# Fitting a minibinder to the helical face of a DUF2116 protein

The surface covered by the binder was a mostly helical patch of leucines and isoleucines, bordered by arginines and glutamates. It belonged to a DUF2116 family Zn-ribbon domain-containing protein from a Bacteroidales bacterium, and the 70-residue minibinder laid three strands across it.

Target sequence: METKRHCKRCGERFVGRSDKIFCCDSCRNDYHNYLRRERNKGMNRVNRILSRNREIIRSLLSRSIESIDTRELSMLAFDFGYFTSMDKRILGRTCYHIYEYCYYYSANGEVHFSLKE

Starting binder: MREESFEFESEKYGESTVHLFIDDLDDDNLLVIARIYPKSNPGGFFDRVFQVPKDEEDIEGFVASLLESQ

This is the structural model for those sequences.
């Protein structure tokens, strides 16, 4: 038995079986793409922060700038709370990784960068 | 990355040439590296790094004003 129904994505009336939710494949795909984006919002926020941090390091290294004052880096809104991993070193400094890059703090109030080998 | 250069005079650096290295940072901002070459110190330079809005129409003037301030 076919009945008049409203498409879950666009709201338009259509005629179909009682189990049909969308008027067309385009609306069904759009709806599921929307749900996927909503599920991923938190992950996307963290990825943006990491990407921004990574771009700062990449740009500095591209001009052979291997260190910067911590305050100056903070003024660029580098987010010190976000990195991909860290290595603790015995008697050495902790290295914080942002994908292929890493940074560490020095005693003179600077942050040093390198490309991970 | 876009590059620009301009002549600049200030109390801090004296007469100098400034090279700008301009890169995207995020949707709204640029990362600008200013490499300052004081004429009083041939072969030497200083680096300063700034965040600049993408809608800034005069990047050189914006950076020059930042270099003048502490």
């Amino acid at each position: 038995m076919e009945t008049k129904r409203h498409c879950k994505r666009c709201g338009e009336r259509f005629v179909g079986r009682s189990d049909k939710i969308f008027c067309c494949d385009s609306c069904r795909n759009d709806y599921h793409n929307y749900l996927r984006r909503e599920r991923n919002k938190g992950m996307n926020r963290v990825n943006r922060i990491l990407s921004r941090n990574r771009e700062i390091i990449r740009s500095l290294l591209s001009r052979s700038i291997e260190s910067i004052d911590t305050r100056e880096l903070s003024m660029l809104a580098f987010d010190f709370g976000y990195f991909t991993s860290m290595d603790k070193r015995i008697l050495g400094r902790t290295c914080y990784h942002i994908y292929e890059y890493c940074y560490y703090y020095s005693a003179n109030g600077e942050v040093h960068f390198s490309l991970k080998e | 990355m876009r590059e620009e250069s301009f002549e600049f005079e200030s109390e801090k650096y004296g007469e100098s040439t400034v090279h700008l290295f301009i890169d995207d940072l995020d949707d709204d901002n640029l990362l600008v590296i200013a490499r300052i070459y004081p004429k009083s110190n041939p072969g030497g330079f200083f680096d300063r790094v700034f965040q600049v809005p993408k809608d800034e129409e005069d990047i050189e003037g914006f950076v020059a004003s930042l270099l003048e301030s502490q």

Every structure and binding verdict here was computed, not measured. At each step, a script made substitutions in the parent sequence, the best design so far, and they were carried forward only if the prediction improved.

## The second and third strands

Adding L25D+I33F+R48Y+F50L to the binder was predicted to make binding far weaker. Leu25 had rested against target Arg52 and Ile56, and Ile33 against target Leu60, Arg63 and Ile65, while binder positions 48 and 50 only grazed the surface. The variant had no reliable placement. A charge beside target Ile56 or a bulky ring at position 33 could have spoiled the fit.

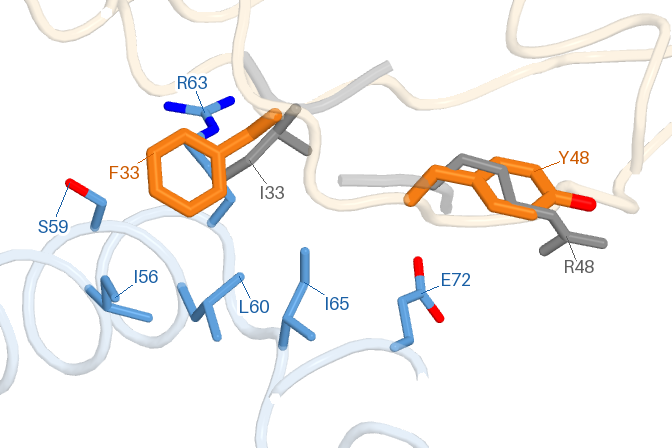
I33F and R48Y overlaid on the parent pose near target Leu60, Ile65 and Glu72, with old side chains gray, new ones orange and target residues blue. The close-ups each come from a single predicted structure, whose polar contacts are dashed; only those that persist from model to model count as bonds in the text.

With D23Q+D24R+I33F+D47L, expected affinity fell sharply. Binder Asp23 had formed a salt bridge with target Arg58 and a hydrogen bond with Ser59, Asp24 had brushed target Glu55, and Asp47 had leaned on target Ile65. No convincing complex emerged. Neutral glutamine cannot keep a salt bridge, though the repeated I33F was also a suspect.

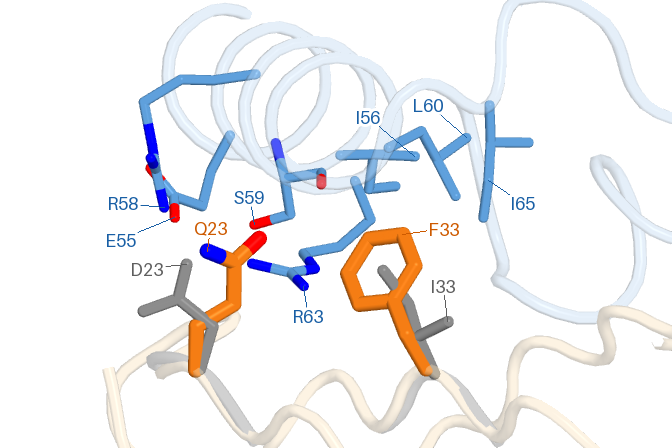
I33F and D23Q overlaid on the parent pose near target Arg58, Ser59 and Leu60.

The predicted verdict on F21V+L31F was a large setback. Phe21 had lain against target Arg63, and Leu31 against target Ile56 and Leu76. The binder's position became uncertain, perhaps because valine offered the arginine less surface, or because phenylalanine crowded the hydrophobic patch.

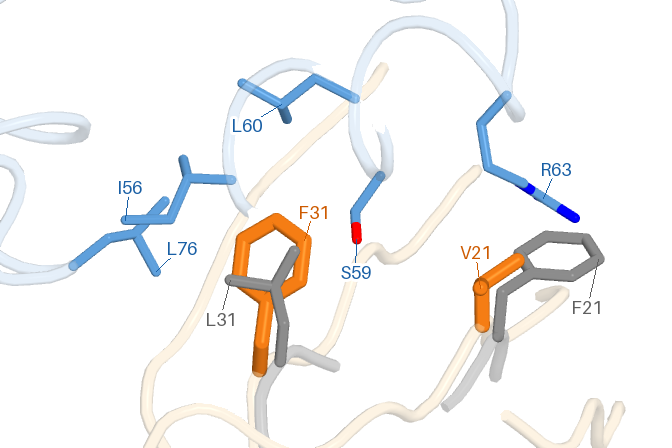
L31F and F21V with target Ile56, Arg63 and Leu76.

Introducing D23Q+L25M was expected to weaken binding greatly. It removed the charge that had paired with target Arg58 and put a more flexible chain where leucine had met target Arg52 and Ile56. With no dependable pose, neither substitution could be singled out.

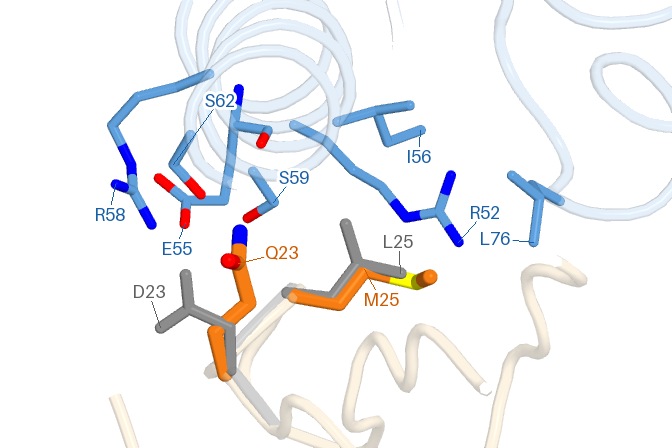
L25M and D23Q overlaid on the parent pose near target Arg52, Ile56 and Arg58.

Under F21L+F50H, computed affinity dropped steeply. Leu21 still touched target Arg63, and His50 skimmed target Leu76 just as phenylalanine had. The contacts did not explain the loss.

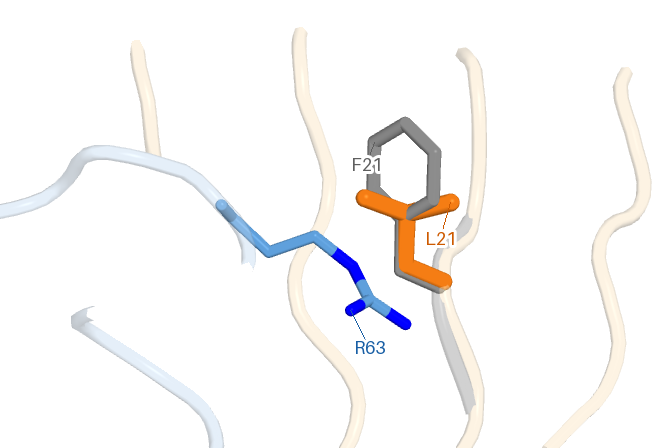
F21L beside target Arg63.

## The fourth strand and the hydrophobic patch

For G43S+D47N+V49A+E68L, the prediction was an improvement, and this became the parent sequence. Val49 had contacted target Leu60, Ile68 and Leu76. The smaller Ala49 reached only Leu76 of these, but kept the backbone hydrogen bond to target Glu72. Asn47 stayed against target Ile65, and binder positions 43 and 68 made no lasting contact.

Alanine may have let the strand settle more comfortably, or a neutral amide may have suited the neighboring isoleucine better than a carboxylate. The step did not separate these possibilities from effects of the more distant substitutions.

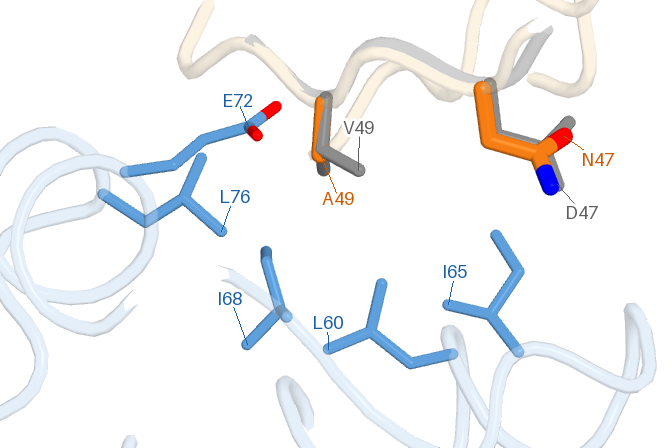
V49A and D47N with target Leu60, Ile65, Glu72 and Leu76.

Adding L31Q+N47S to the new parent sequence made modelled binding much weaker. Leu31 had been touching target Leu76, and Asn47 target Ile65, but the variant found no clear seat. Burying polar glutamine against leucine was a plausible cost, since its amide would lose water without gaining a partner.

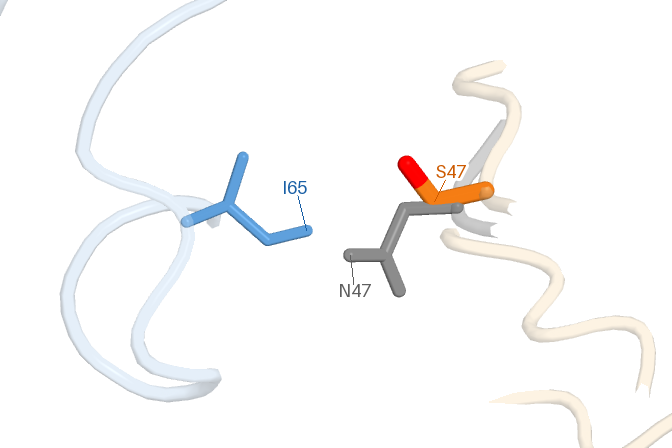
N47S overlaid on the parent pose beside target Ile65.

With N47T+Q51I, predicted affinity decreased greatly. Asn47 had met target Ile65, and Gln51 had hydrogen-bonded to target Arg52. No trustworthy pose remained. Both replacements branch close to the backbone, which might have fitted poorly here, but the cause was unresolved.

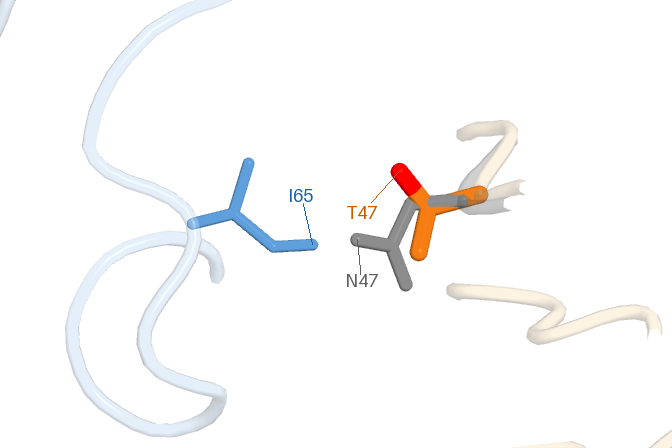
N47T overlaid on the parent pose beside target Ile65.

L25E+A49L came out as a major computed setback. Glutamate put a charge where Leu25 had covered target Ile56 and Arg52, while leucine added bulk where Ala49 had bonded to target Glu72 through its backbone. Either could explain why the binder could no longer be placed reliably.

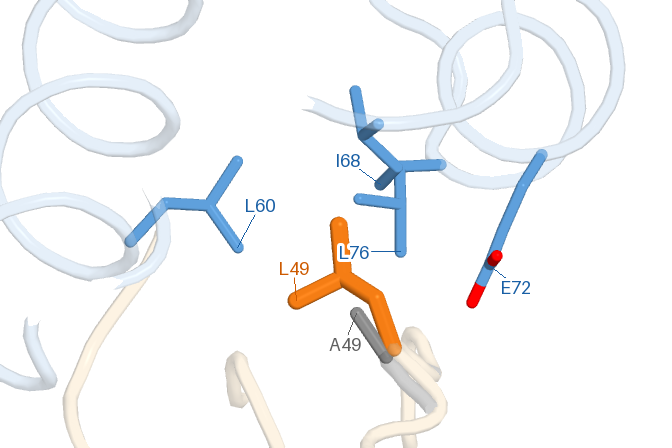
A49L overlaid on the parent pose near target Leu60, Ile68, Glu72 and Leu76.

Introducing L31I+Q51M was predicted to tighten binding, and both substitutions joined the parent sequence. Where Leu31 had touched only target Leu76, Ile31 also reached Ile56 and Ser59. Met51 traded glutamine's hydrogen bond to target Arg52 for packing against target Leu76 and Ala77. Binder Asp23 also lost its hydrogen bond to target Ser59. Broader nonpolar coverage apparently outweighed the lost bonds, though neither substitution was tested alone.

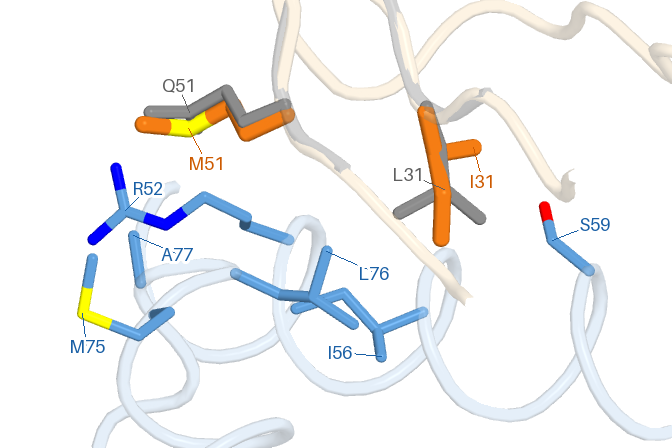
L31I and Q51M with target Ile56, Ser59, Leu76 and Ala77.

With S40D+G44A+N47S+F62Y, expected affinity decreased. Only position 47 sat at the interface, and serine still met target Ile65. Elsewhere, binder Asp26 and Ile33 gained packing with target Arg52 and Ser59 respectively, but Ile31 lost touch with target Leu76. That loss may have mattered more than the gains.

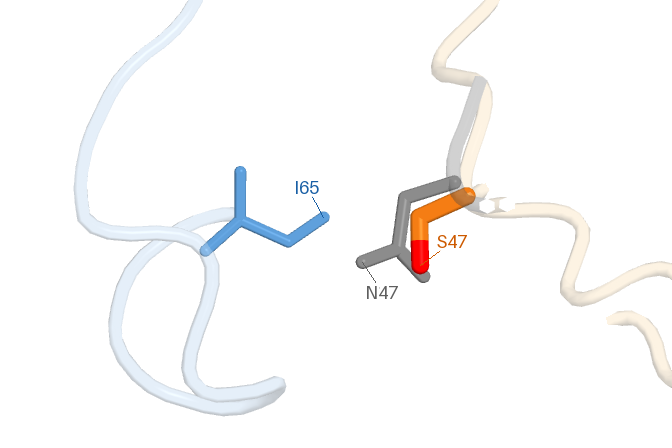
N47S beside target Ile65.

The forecast for D23H+I31M+N47K+A49N was a severe setback. The step removed the salt bridge to target Arg58, replaced the branched chain spanning target Ile56 and Leu76, and introduced a charge by target Ile65 and an amide by Leu76. The binder had no settled pose, plausibly because so much polarity suited the greasy patch poorly.

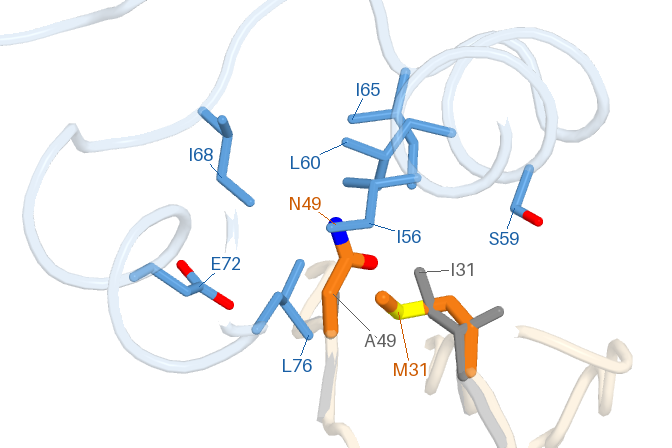
A49N and I31M overlaid on the parent pose near target Ile56, Glu72 and Leu76.

Adding E9S+Y37F+N47S+A49V was expected to make binding far weaker. Binder positions 9 and 37 stayed off the interface. Val49 reached target Leu60 and Leu76 but lacked alanine's backbone bond to target Glu72, and Ser47 scarcely reached target Ile65. Binder Ile31 lost target Leu76, while Asp26 gained packing on target Arg52. Valine had allowed that backbone bond in the starting design, so its effect probably depended on its neighbors.

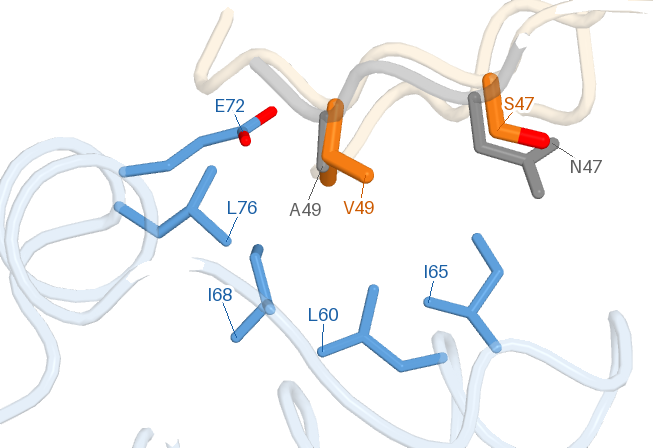
A49V and N47S with target Leu60, Ile65, Glu72 and Leu76.

Under F21W+L25F+I31E+A49E, modelled affinity plunged. Larger rings replaced the side chains lying against target Arg63 and Ile56, and glutamates replaced two residues facing target Leu76. No credible pose was found. Burying acids, one of them near target Glu72, was a likely penalty.

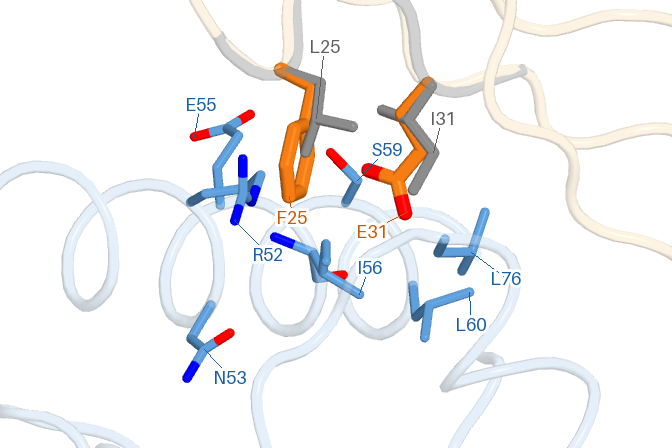
L25F and I31E overlaid on the parent pose near target Arg52, Ile56 and Leu76.

## The rim around target Arg63

R35E+R48M amounted to a large predicted setback. Binder Arg35 had hydrogen-bonded to the backbone of target Arg63 despite their like charges, and Arg48 by now had a salt bridge with target Glu72. In the variant the binder shifted: Glu35 engaged target His32 and Arg36, and Met48 had no steady partner. Binder Ile31 left target Ile56 and Leu76, and Ala49 lost its backbone bond. Reversing a seemingly repulsive charge may simply have favored another site.

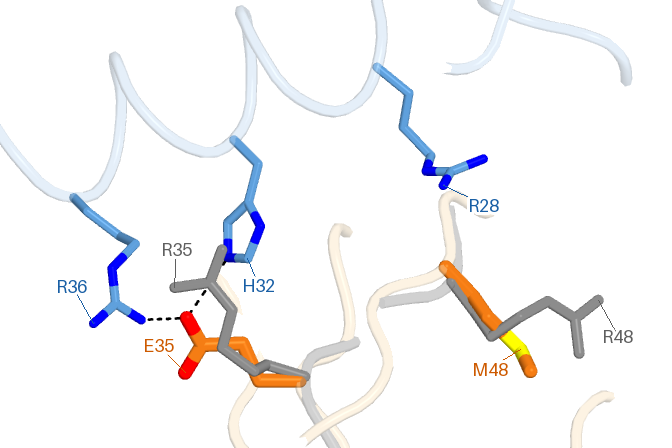
R35E and R48M near target Arg28, His32 and Arg36, with the old binder overlaid on the new pose.

Introducing D23M+R35V+A49E+M51S made computed binding much weaker. It removed the side chains that had paired with target Arg58, bonded to the Arg63 backbone and covered Leu76 and Ala77, and it placed an acid near target Glu72. Any of these could have left the pose as uncertain as it was.

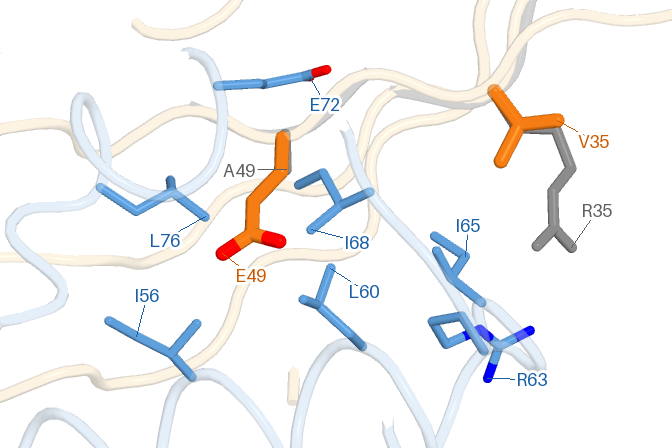
A49E and R35V overlaid on the parent pose near target Arg63, Glu72 and Leu76.

With F21W+R35K, affinity was predicted to decrease. Trp21 kept the contact with target Arg63 and, like binder Ile33, gained one with target Ser59. However, Lys35 only brushed target Arg63, without arginine's bond to its backbone, and Ile31 lost target Ile56. The extra aromatic surface apparently did not compensate.

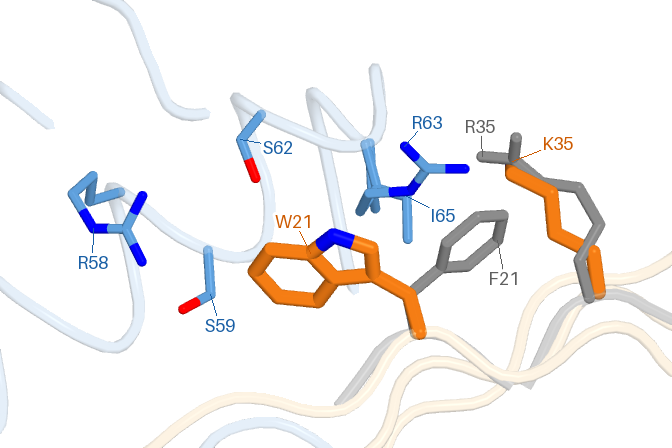
F21W and R35K with target Ser59 and Arg63.

## The whole interface

The best design came from the tenth step and carried L31I+G43S+D47N+V49A+Q51M+E68L. It was predicted to bind far better than the start, with a confidently modelled interface.

Final binder: MREESFEFESEKYGESTVHLFIDDLDDDNLIVIARIYPKSNPSGFFNRAFMVPKDEEDIEGFVASLLLSQ

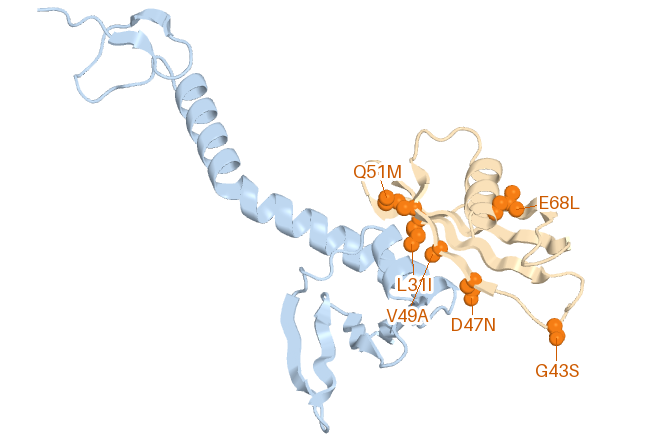
The final complex, with the target pale blue, the binder pale orange and side chains differing from the start as orange spheres.

The predictions favored an aliphatic center on the binder: Leu25 against target Ile56, Ile31 spanning target Ile56 and Leu76, Ile33 against target Leu60 and Ile65, and Met51 over target Leu76 and Ala77. Alongside these, they favored a small Ala49, with its backbone bonded to target Glu72, and a neutral Asn47 beside target Ile65.

At the rim, the preferred design paired binder Asp23 with target Arg58, Asp26 with target Arg52, and Arg48 with target Glu72. Binder Phe21 and Arg35 held target Arg63 through packing and a hydrogen bond to its backbone.

Variants with charged or polar side chains at binder positions 25, 31 or 49, aromatic rings at 25, 31 or 33, or replacements for Phe21, Asp23 or Arg35 all fared worse in the predictions. Because substitutions always came in groups, these were patterns to avoid rather than proven effects of single residues.